# Designing a nanobody against a carboxymuconolactone decarboxylase family protein

The target is a carboxymuconolactone decarboxylase family protein from Actinomycetes.

Target sequence: MPFGGSLARRESELVILTVATERRCEYEREHHRLLGRRAGLTPAEIEGILADETVASLSPREQVLRESARVLVRTKDLDDVQWAALRRMTTEREAIELLLLVGHYDVLATTLTTLRLEPDKHR

Starting nanobody, numbered sequentially along the chain: QVQLQESGGGLVQAGGSLRLSCAASGRDLGILFAGWYRQAPGKERELVATITGSGHTNYADSVRGRFTIARDNAKNTVYLQMNSLNPEDTAVYYCNAILFNPDDDDLPNYWGQGTQVTVSS

Predicted starting complex, target first:
């Protein structure tokens, strides 16, 4: 995978959908519905993530990734317990990848919202 | 050795209230994700309520507005306040949690043994 992380594509899309939900960024939400499906998230999982609901089918690792993304968007940090939980479930490389992925999509959401870019509703 | 201990179940009349508790044993544990599930005889176990480490909650439609999940990090305890109980709430209630345990290399998913809630008409 030329895109460099040890996070699986399913896990990356889970994180991206979480950021899109926290930011209420319609462009990212719509674009990543399709990419999430292609990455192995079921429609029920995707819609549960976008509705900010419990998604019981996620593994403990995936629950921690989702929660970490939510906290990072809301507070811009993880406290010691949250960081330790993430590191228990990830390698150092994976944890850094998560931080960069959340940061990237948070910035992208700001950019899209500020530029008033909307998804194509006829697609 | 980490264990989850439920308490607070019992017999209550319809319209009544109960408060379930789920306490995690062990040193310096943190609750990262917790939930209550229930299972009535002959039925599948169903989700009732969840709470995350950051305090984000979710509820099954059948209990929304009547049940409240909460946690007390200082006591490593999760609560389920159940109000306006009806006979359909009769079930064994199970606590589930993902706990941070400094002595474990894993992030295990723990289950309690269950506590019976019986709502009479």

All structures and outcomes here come from computational predictions of the binding interface, not from measurements.

## CDR1 and CDR3

Would the binder bind better or worse after L32F + D105K, in CDR1 and CDR3 respectively?

Result: Worse, according to the prediction. The variant enlarges a hydrophobic side chain and reverses a charge. Neither it nor the starting design can be placed reliably on the target, so contacts cannot explain the difference. The start remains the running best.

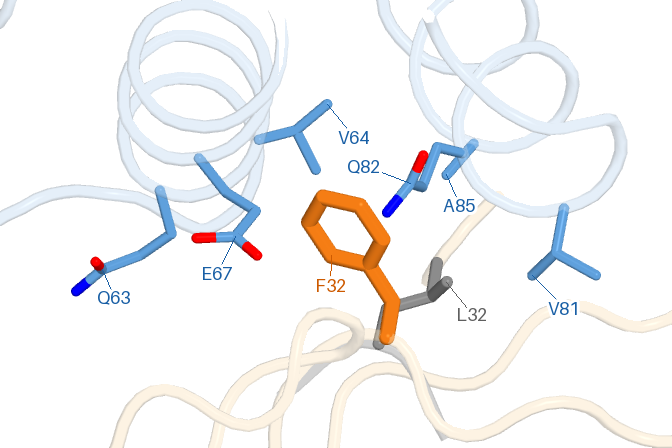
L32F near target V64, V81 and A85, with the old side chain in gray, the new one in orange and target residues in blue. Dashes in these pictures mark polar contacts in a single prediction; the text follows the consensus of the predictions, so the two can differ.

## CDR2 and the other loops

Does G53Y, in CDR2, render the binder less effective at binding the target?

Result: No, it is predicted to be more effective. The nanobody now takes up a defined position, with its Y53 resting against target Q82. Tyrosine probably supplies a packing surface that glycine lacks, and may also make the loop less flexible. G53Y is carried forward.

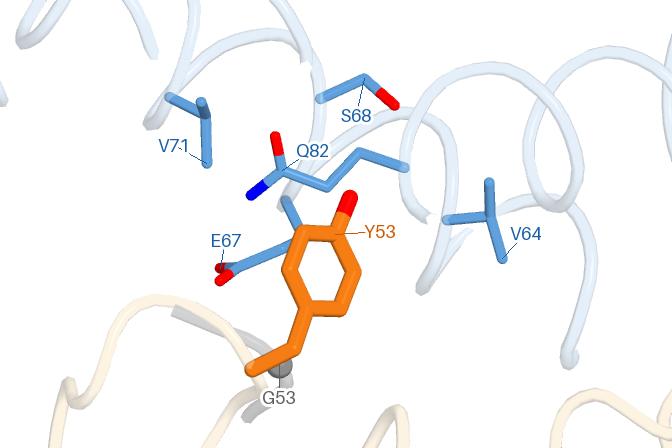
G53Y with target E67, V71 and Q82.

Does the N58I variant hold on to the target more tightly?

Result: Seemingly not; its predicted grip loosens greatly. Binder N58, in CDR2, hydrogen-bonds to the backbone of target D52 and lies against target E53. Isoleucine's side chain cannot form hydrogen bonds, which may be why the variant has no dependable placement.

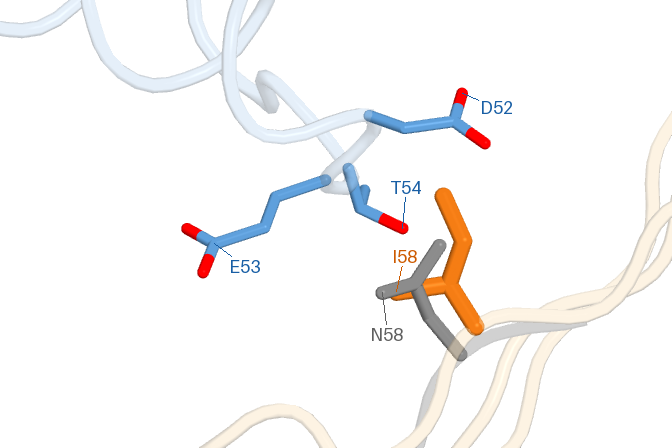
N58I beside target D52, E53 and T54.

Would the H56I variant be preferred over the running best for engaging the target?

Result: No, the running best is expected to bind far better. Binder H56, also in CDR2, hydrogen-bonds to target D52 and sits against both that residue and target R70. With isoleucine, the docking becomes uncertain. A polar ring appears to suit these charged neighbours better than a branched hydrocarbon.

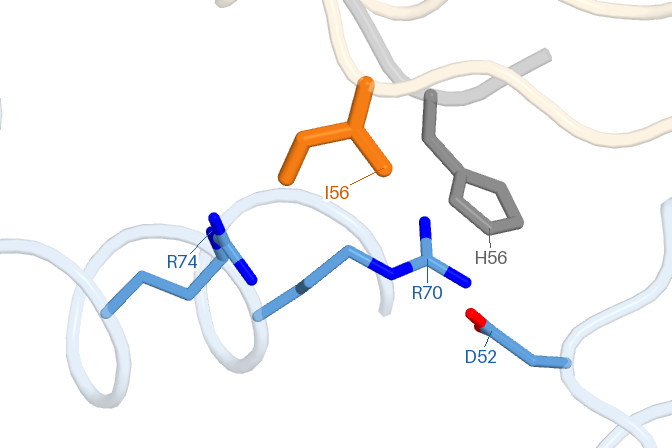
H56I with target D52, R70 and R74.

Does F33G + P102F, spanning CDR1 and CDR3, favour binding or disfavour it?

Result: It strongly disfavours it in the model. Binder F33 covers target Q63, V64 and E67, while the backbone of binder P102 hydrogen-bonds to target R88. The variant has no clear binding position. Stripping away the aromatic ring or replacing the rigid proline could each do harm, and this pair cannot separate the two.

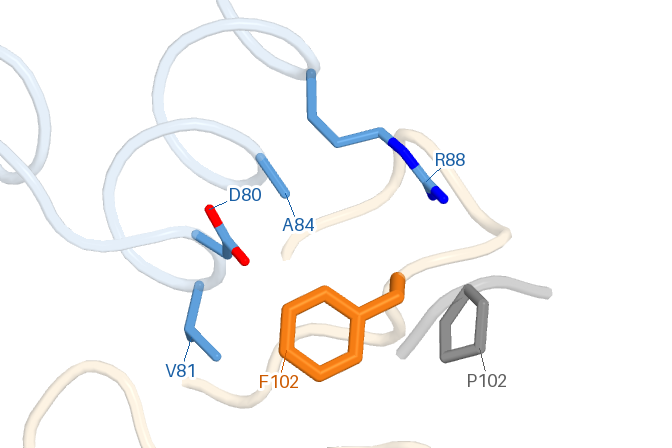
P102F laid onto the earlier design's pose, near target V81, A84 and R88.

Would binding be better or worse after T52D, in CDR2?

Result: Far worse, the prediction suggests. Binder T52 nestles against target E67 and hydrogen-bonds to it. Aspartate would put a negative charge beside that glutamate in place of a hydroxyl donor, a likely reason why no convincing complex emerges.

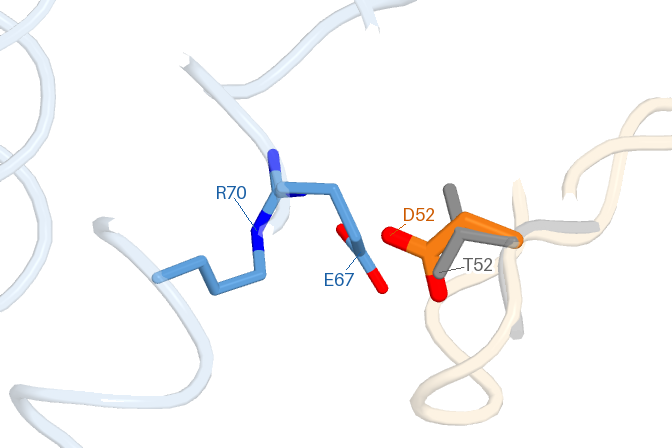
T52D laid onto the earlier design's pose, with target E67 and R70.

Does I98L, in CDR3, make the binder less effective at binding the target?

Result: No, more effective, as modelled. Binder I98 has no consistent contact with the target, whereas L98 reaches target P60. Elsewhere, binder Y53 gains packing and a hydrogen bond with target D79. Moving the side chain's branch point seems to improve the fit against the proline ring and may subtly reseat the nanobody. I98L joins G53Y in the running best.

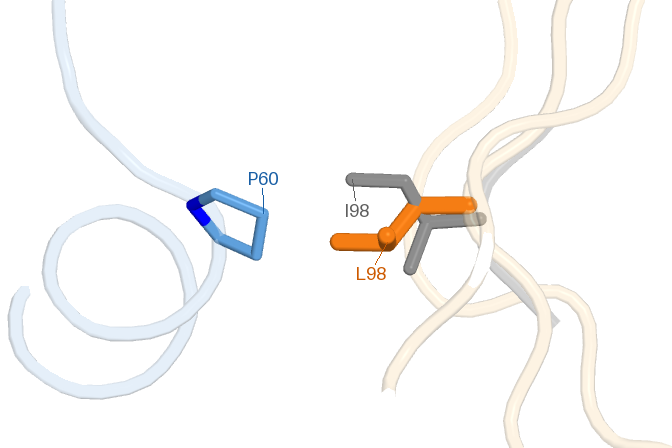
I98L beside target P60.

## Around target E67 and R88

Does the T52R variant grip the target more tightly?

Result: Seemingly not; its computed hold is far weaker. A positive charge might look like a natural partner for target E67, yet giving up binder T52's hydrogen bond and packing there leaves the binding position unresolved. Since both aspartate and arginine fare badly, the site probably depends on threonine's small size and well-placed hydroxyl.

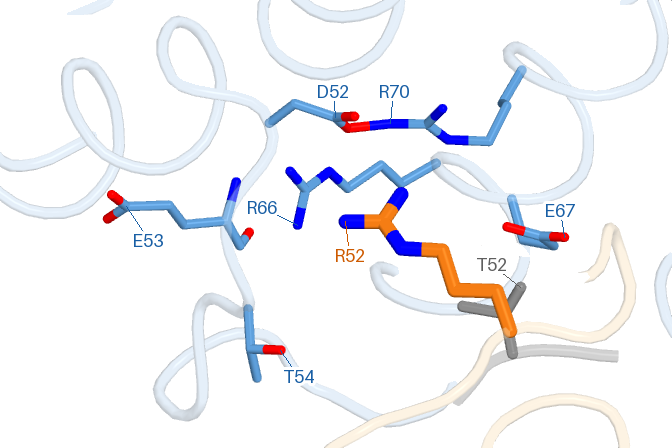
T52R among target D52, R66, E67 and R70.

Would the L107Y variant, altered in CDR3, be preferred over the running best?

Result: No, the running best binds better in the prediction. Binder L107 contacts target P60 and M89. Y107 keeps M89, leaves P60, and leans on target R88 while hydrogen-bonding to its backbone. Meanwhile, binder Y53 picks up target E67 but loses target V81 and D79, including the hydrogen bond. The larger ring may buy its local contacts at the expense of the fit at CDR2.

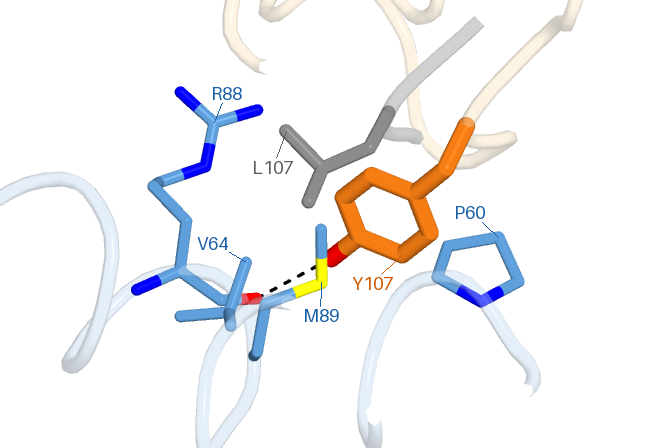
L107Y with target P60, R88 and M89.

Does S54K, in CDR2, favour binding or disfavour it?

Result: It is predicted to disfavour it heavily. Binder S54 hydrogen-bonds to target E67 through both backbone and side chain, and the lysine variant cannot be docked with confidence. Despite its complementary charge, lysine is probably too long to reproduce serine's close-range geometry.

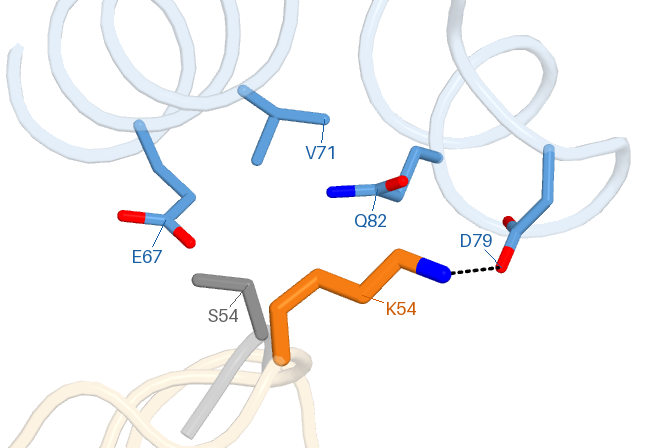
S54K near target E67, V71, D79 and Q82.

Would the binder bind better or worse after D104E + L107I, both in CDR3?

Result: Better, by the computed comparison. Binder E104 retains the backbone hydrogen bond that D104 makes to target R88. Binder I107 gives up leucine's contact with target P60, keeps M89, and adds A85 and R88, while binder P102 loses its backbone hydrogen bond to R88. Closer packing along this target helix is a plausible explanation, but neither mutation is tested alone. Both are carried forward.

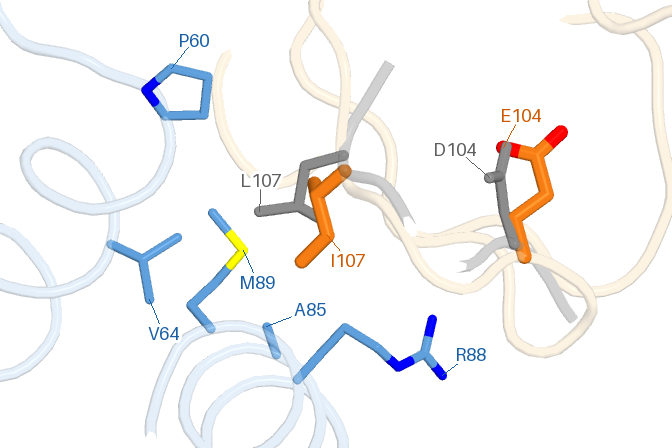
D104E + L107I with target P60, A85, R88 and M89.

Does P102L, in CDR3, render the binder less effective against the target?

Result: Yes, its predicted binding is much weaker. Binder P102 now only grazes target R88, and L102 restores a backbone hydrogen bond there. However, binder I107 comes away from target A85 and R88, and binder Y53 loses its packing against target D79. Proline may matter mainly by shaping the loop so that other residues meet the target.

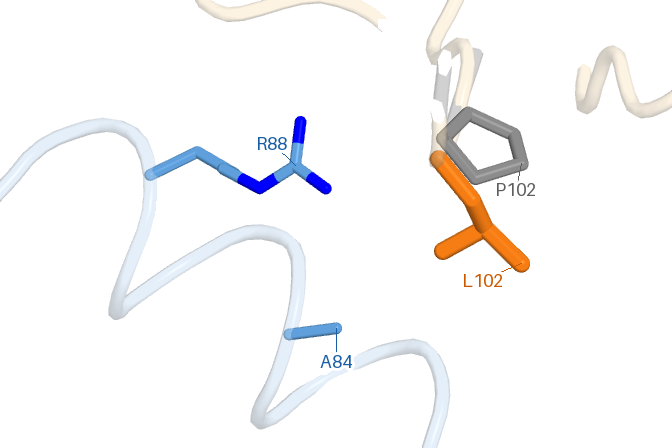
P102L beside target A84 and R88.

## Around target D52 and the stretch from D79 to R88

Does the Y53I + H56M variant hold on to the target more tightly?

Result: Seemingly not; its modelled grip slackens sharply. Binder Y53 hydrogen-bonds to target D79 and lies across D79, V81 and Q82, while binder H56 hydrogen-bonds to target D52 and touches target R70. The variant finds no reliable position. Both mutations remove a hydrogen-bonding ring from CDR2, which probably matters, though their shares of the loss are unknown.

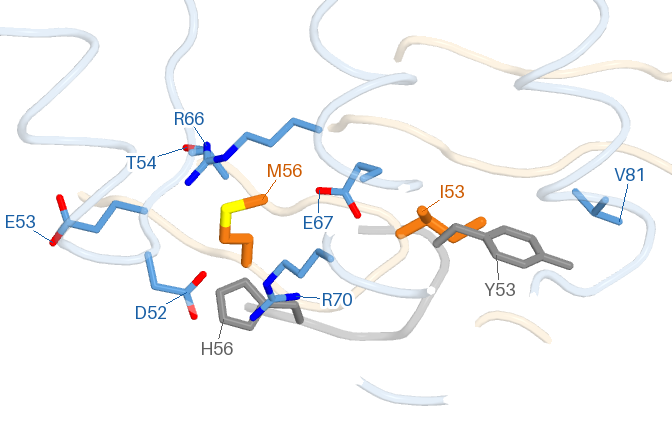
Y53I + H56M with target D52, E67, R70 and V81.

Would the L32D variant be preferred over the running best for engaging the target?

Result: No, the running best has far stronger predicted binding. Binder L32, in CDR1, rests on target A85, and with aspartate the complex is poorly defined. Alanine's methyl group offers nothing to compensate a carboxylate for losing its surrounding water, so a charge is probably costly here.

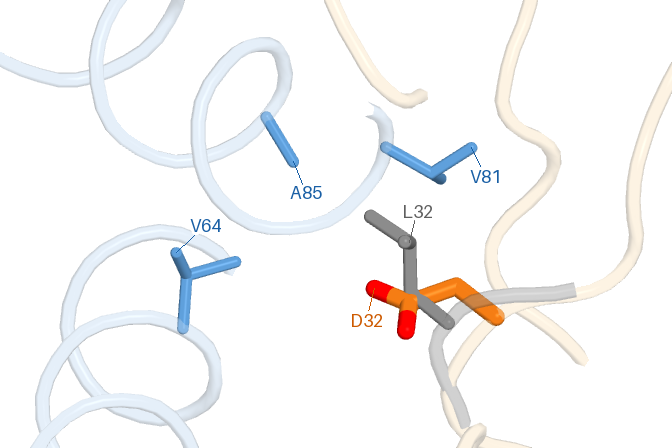
L32D laid onto the earlier design's pose, near target V64, V81 and A85.

Does Y53V favour binding or disfavour it?

Result: It greatly disfavours it in the prediction. Valine lacks the hydroxyl that binder Y53 can offer target D79, and is probably too short to span that residue and target V81 and Q82. No trustworthy placement remains. With binder H56 untouched this time, replacing the tyrosine is evidently enough to cause a large loss.

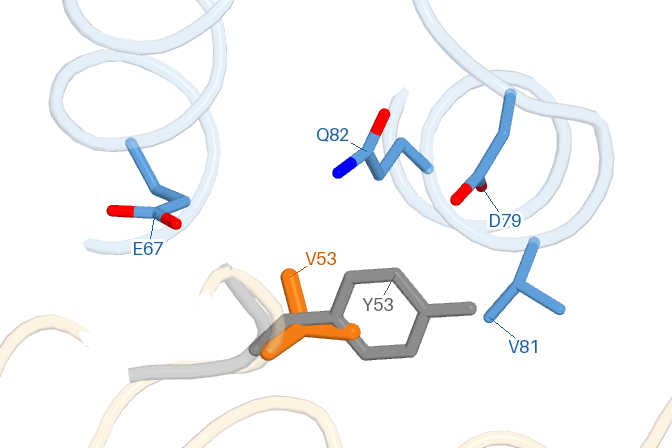
Y53V with target D79, V81 and Q82.

Would the nanobody bind better or worse after D106R, in CDR3?

Result: Better, the model indicates. Both the old and new binder residues merely brush target R88, so direct contacts do not explain the gain. Reversing the charge might ease repulsion within this acidic stretch of CDR3, but that is conjecture. D106R is carried forward.

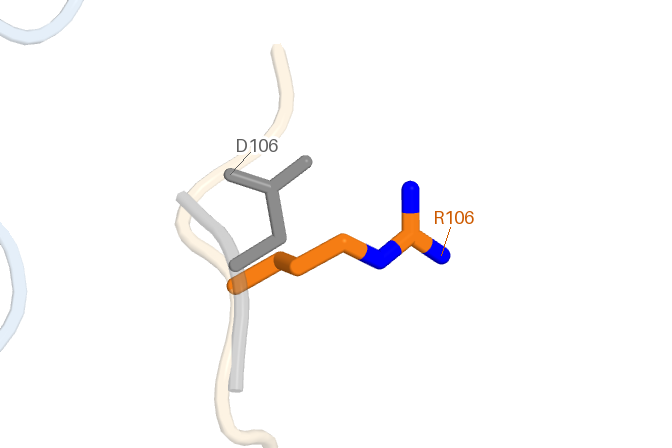
D106R, with no target residue close enough to be drawn.

Does P102F on its own render the binder less effective at binding the target?

Result: Yes, it is expected to be far less effective. Where binder P102 makes only glancing contact with target R88, F102 forms a backbone hydrogen bond to it and also reaches target V81. These added contacts do not account for the loss. Together with P102L, the outcome suggests that proline's constraint on the backbone is worth more than extra hydrophobic surface.

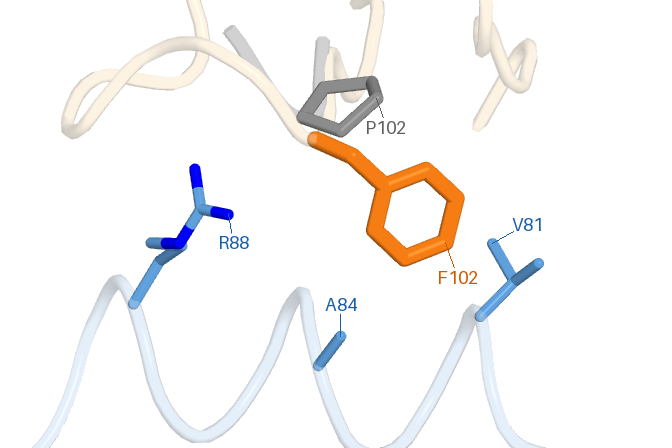
P102F near target V81, A84 and R88.

Does the L32K variant take a tighter hold of the target?

Result: Seemingly not; its predicted hold is much looser. Lysine replaces the binder leucine that sits against target A85, and the nanobody's position becomes uncertain. With either charge faring badly at this CDR1 site, the likely need is for a nonpolar side chain.

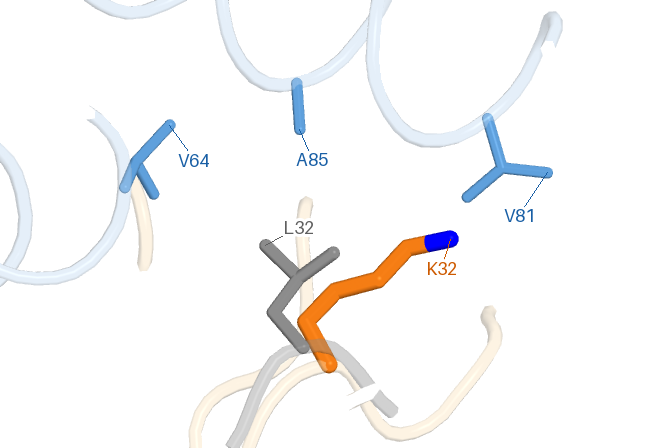
L32K laid onto the earlier design's pose, with target V64, V81 and A85.

## The whole interface

The best design overall carries G53Y + I98L + D104E + D106R + L107I. It is predicted to bind far better than the start, with a confidently modelled interface.

Final sequence: QVQLQESGGGLVQAGGSLRLSCAASGRDLGILFAGWYRQAPGKERELVATITYSGHTNYADSVRGRFTIARDNAKNTVYLQMNSLNPEDTAVYYCNALLFNPDEDRIPNYWGQGTQVTVSS

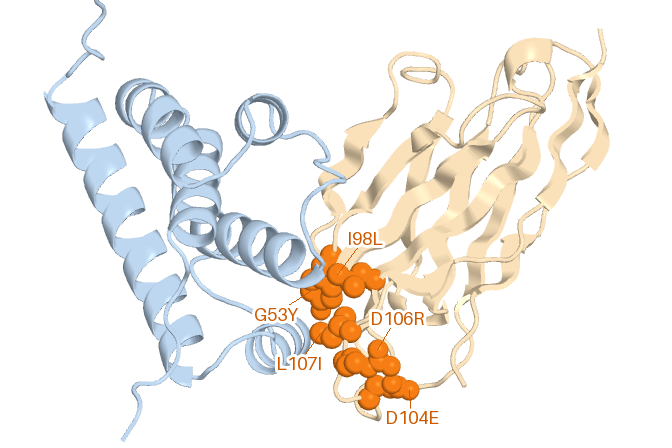
The final complex, with the target in pale blue, the binder in pale orange and side chains that differ from the start as orange spheres.

Against the target's acidic residues, the predictions favour a CDR2 rich in polar, largely uncharged hydrogen-bonding groups. Binder T52 and S54 bring small hydroxyls to target E67. Binder H56 and N58 bond to target D52, and binder Y53 reaches target D79 while covering V81 and Q82. Binder T50 and framework L47 also meet target T54, though neither is varied here.

Along the target's helices, the predictions favour nonpolar side chains of fitting shape: binder L32 on target A85, binder L98 on target P60, and binder I107 on target A85, R88 and M89, although I107 is only tested together with E104. Binder F100, also unvaried, lies on target A84, A85 and R88, and the backbones of binder N101 and E104 hydrogen-bond to that arginine. Proline at binder position 102 and arginine at 106 are preferred despite little direct contact.

In the binder, the predictions argue against charges at 32 and 52, lysine at 54, aliphatic replacements at 53, 56 and 58, tyrosine at 107, and exchanging P102 for a bulkier hydrophobic residue, even when the exchange adds a hydrogen bond.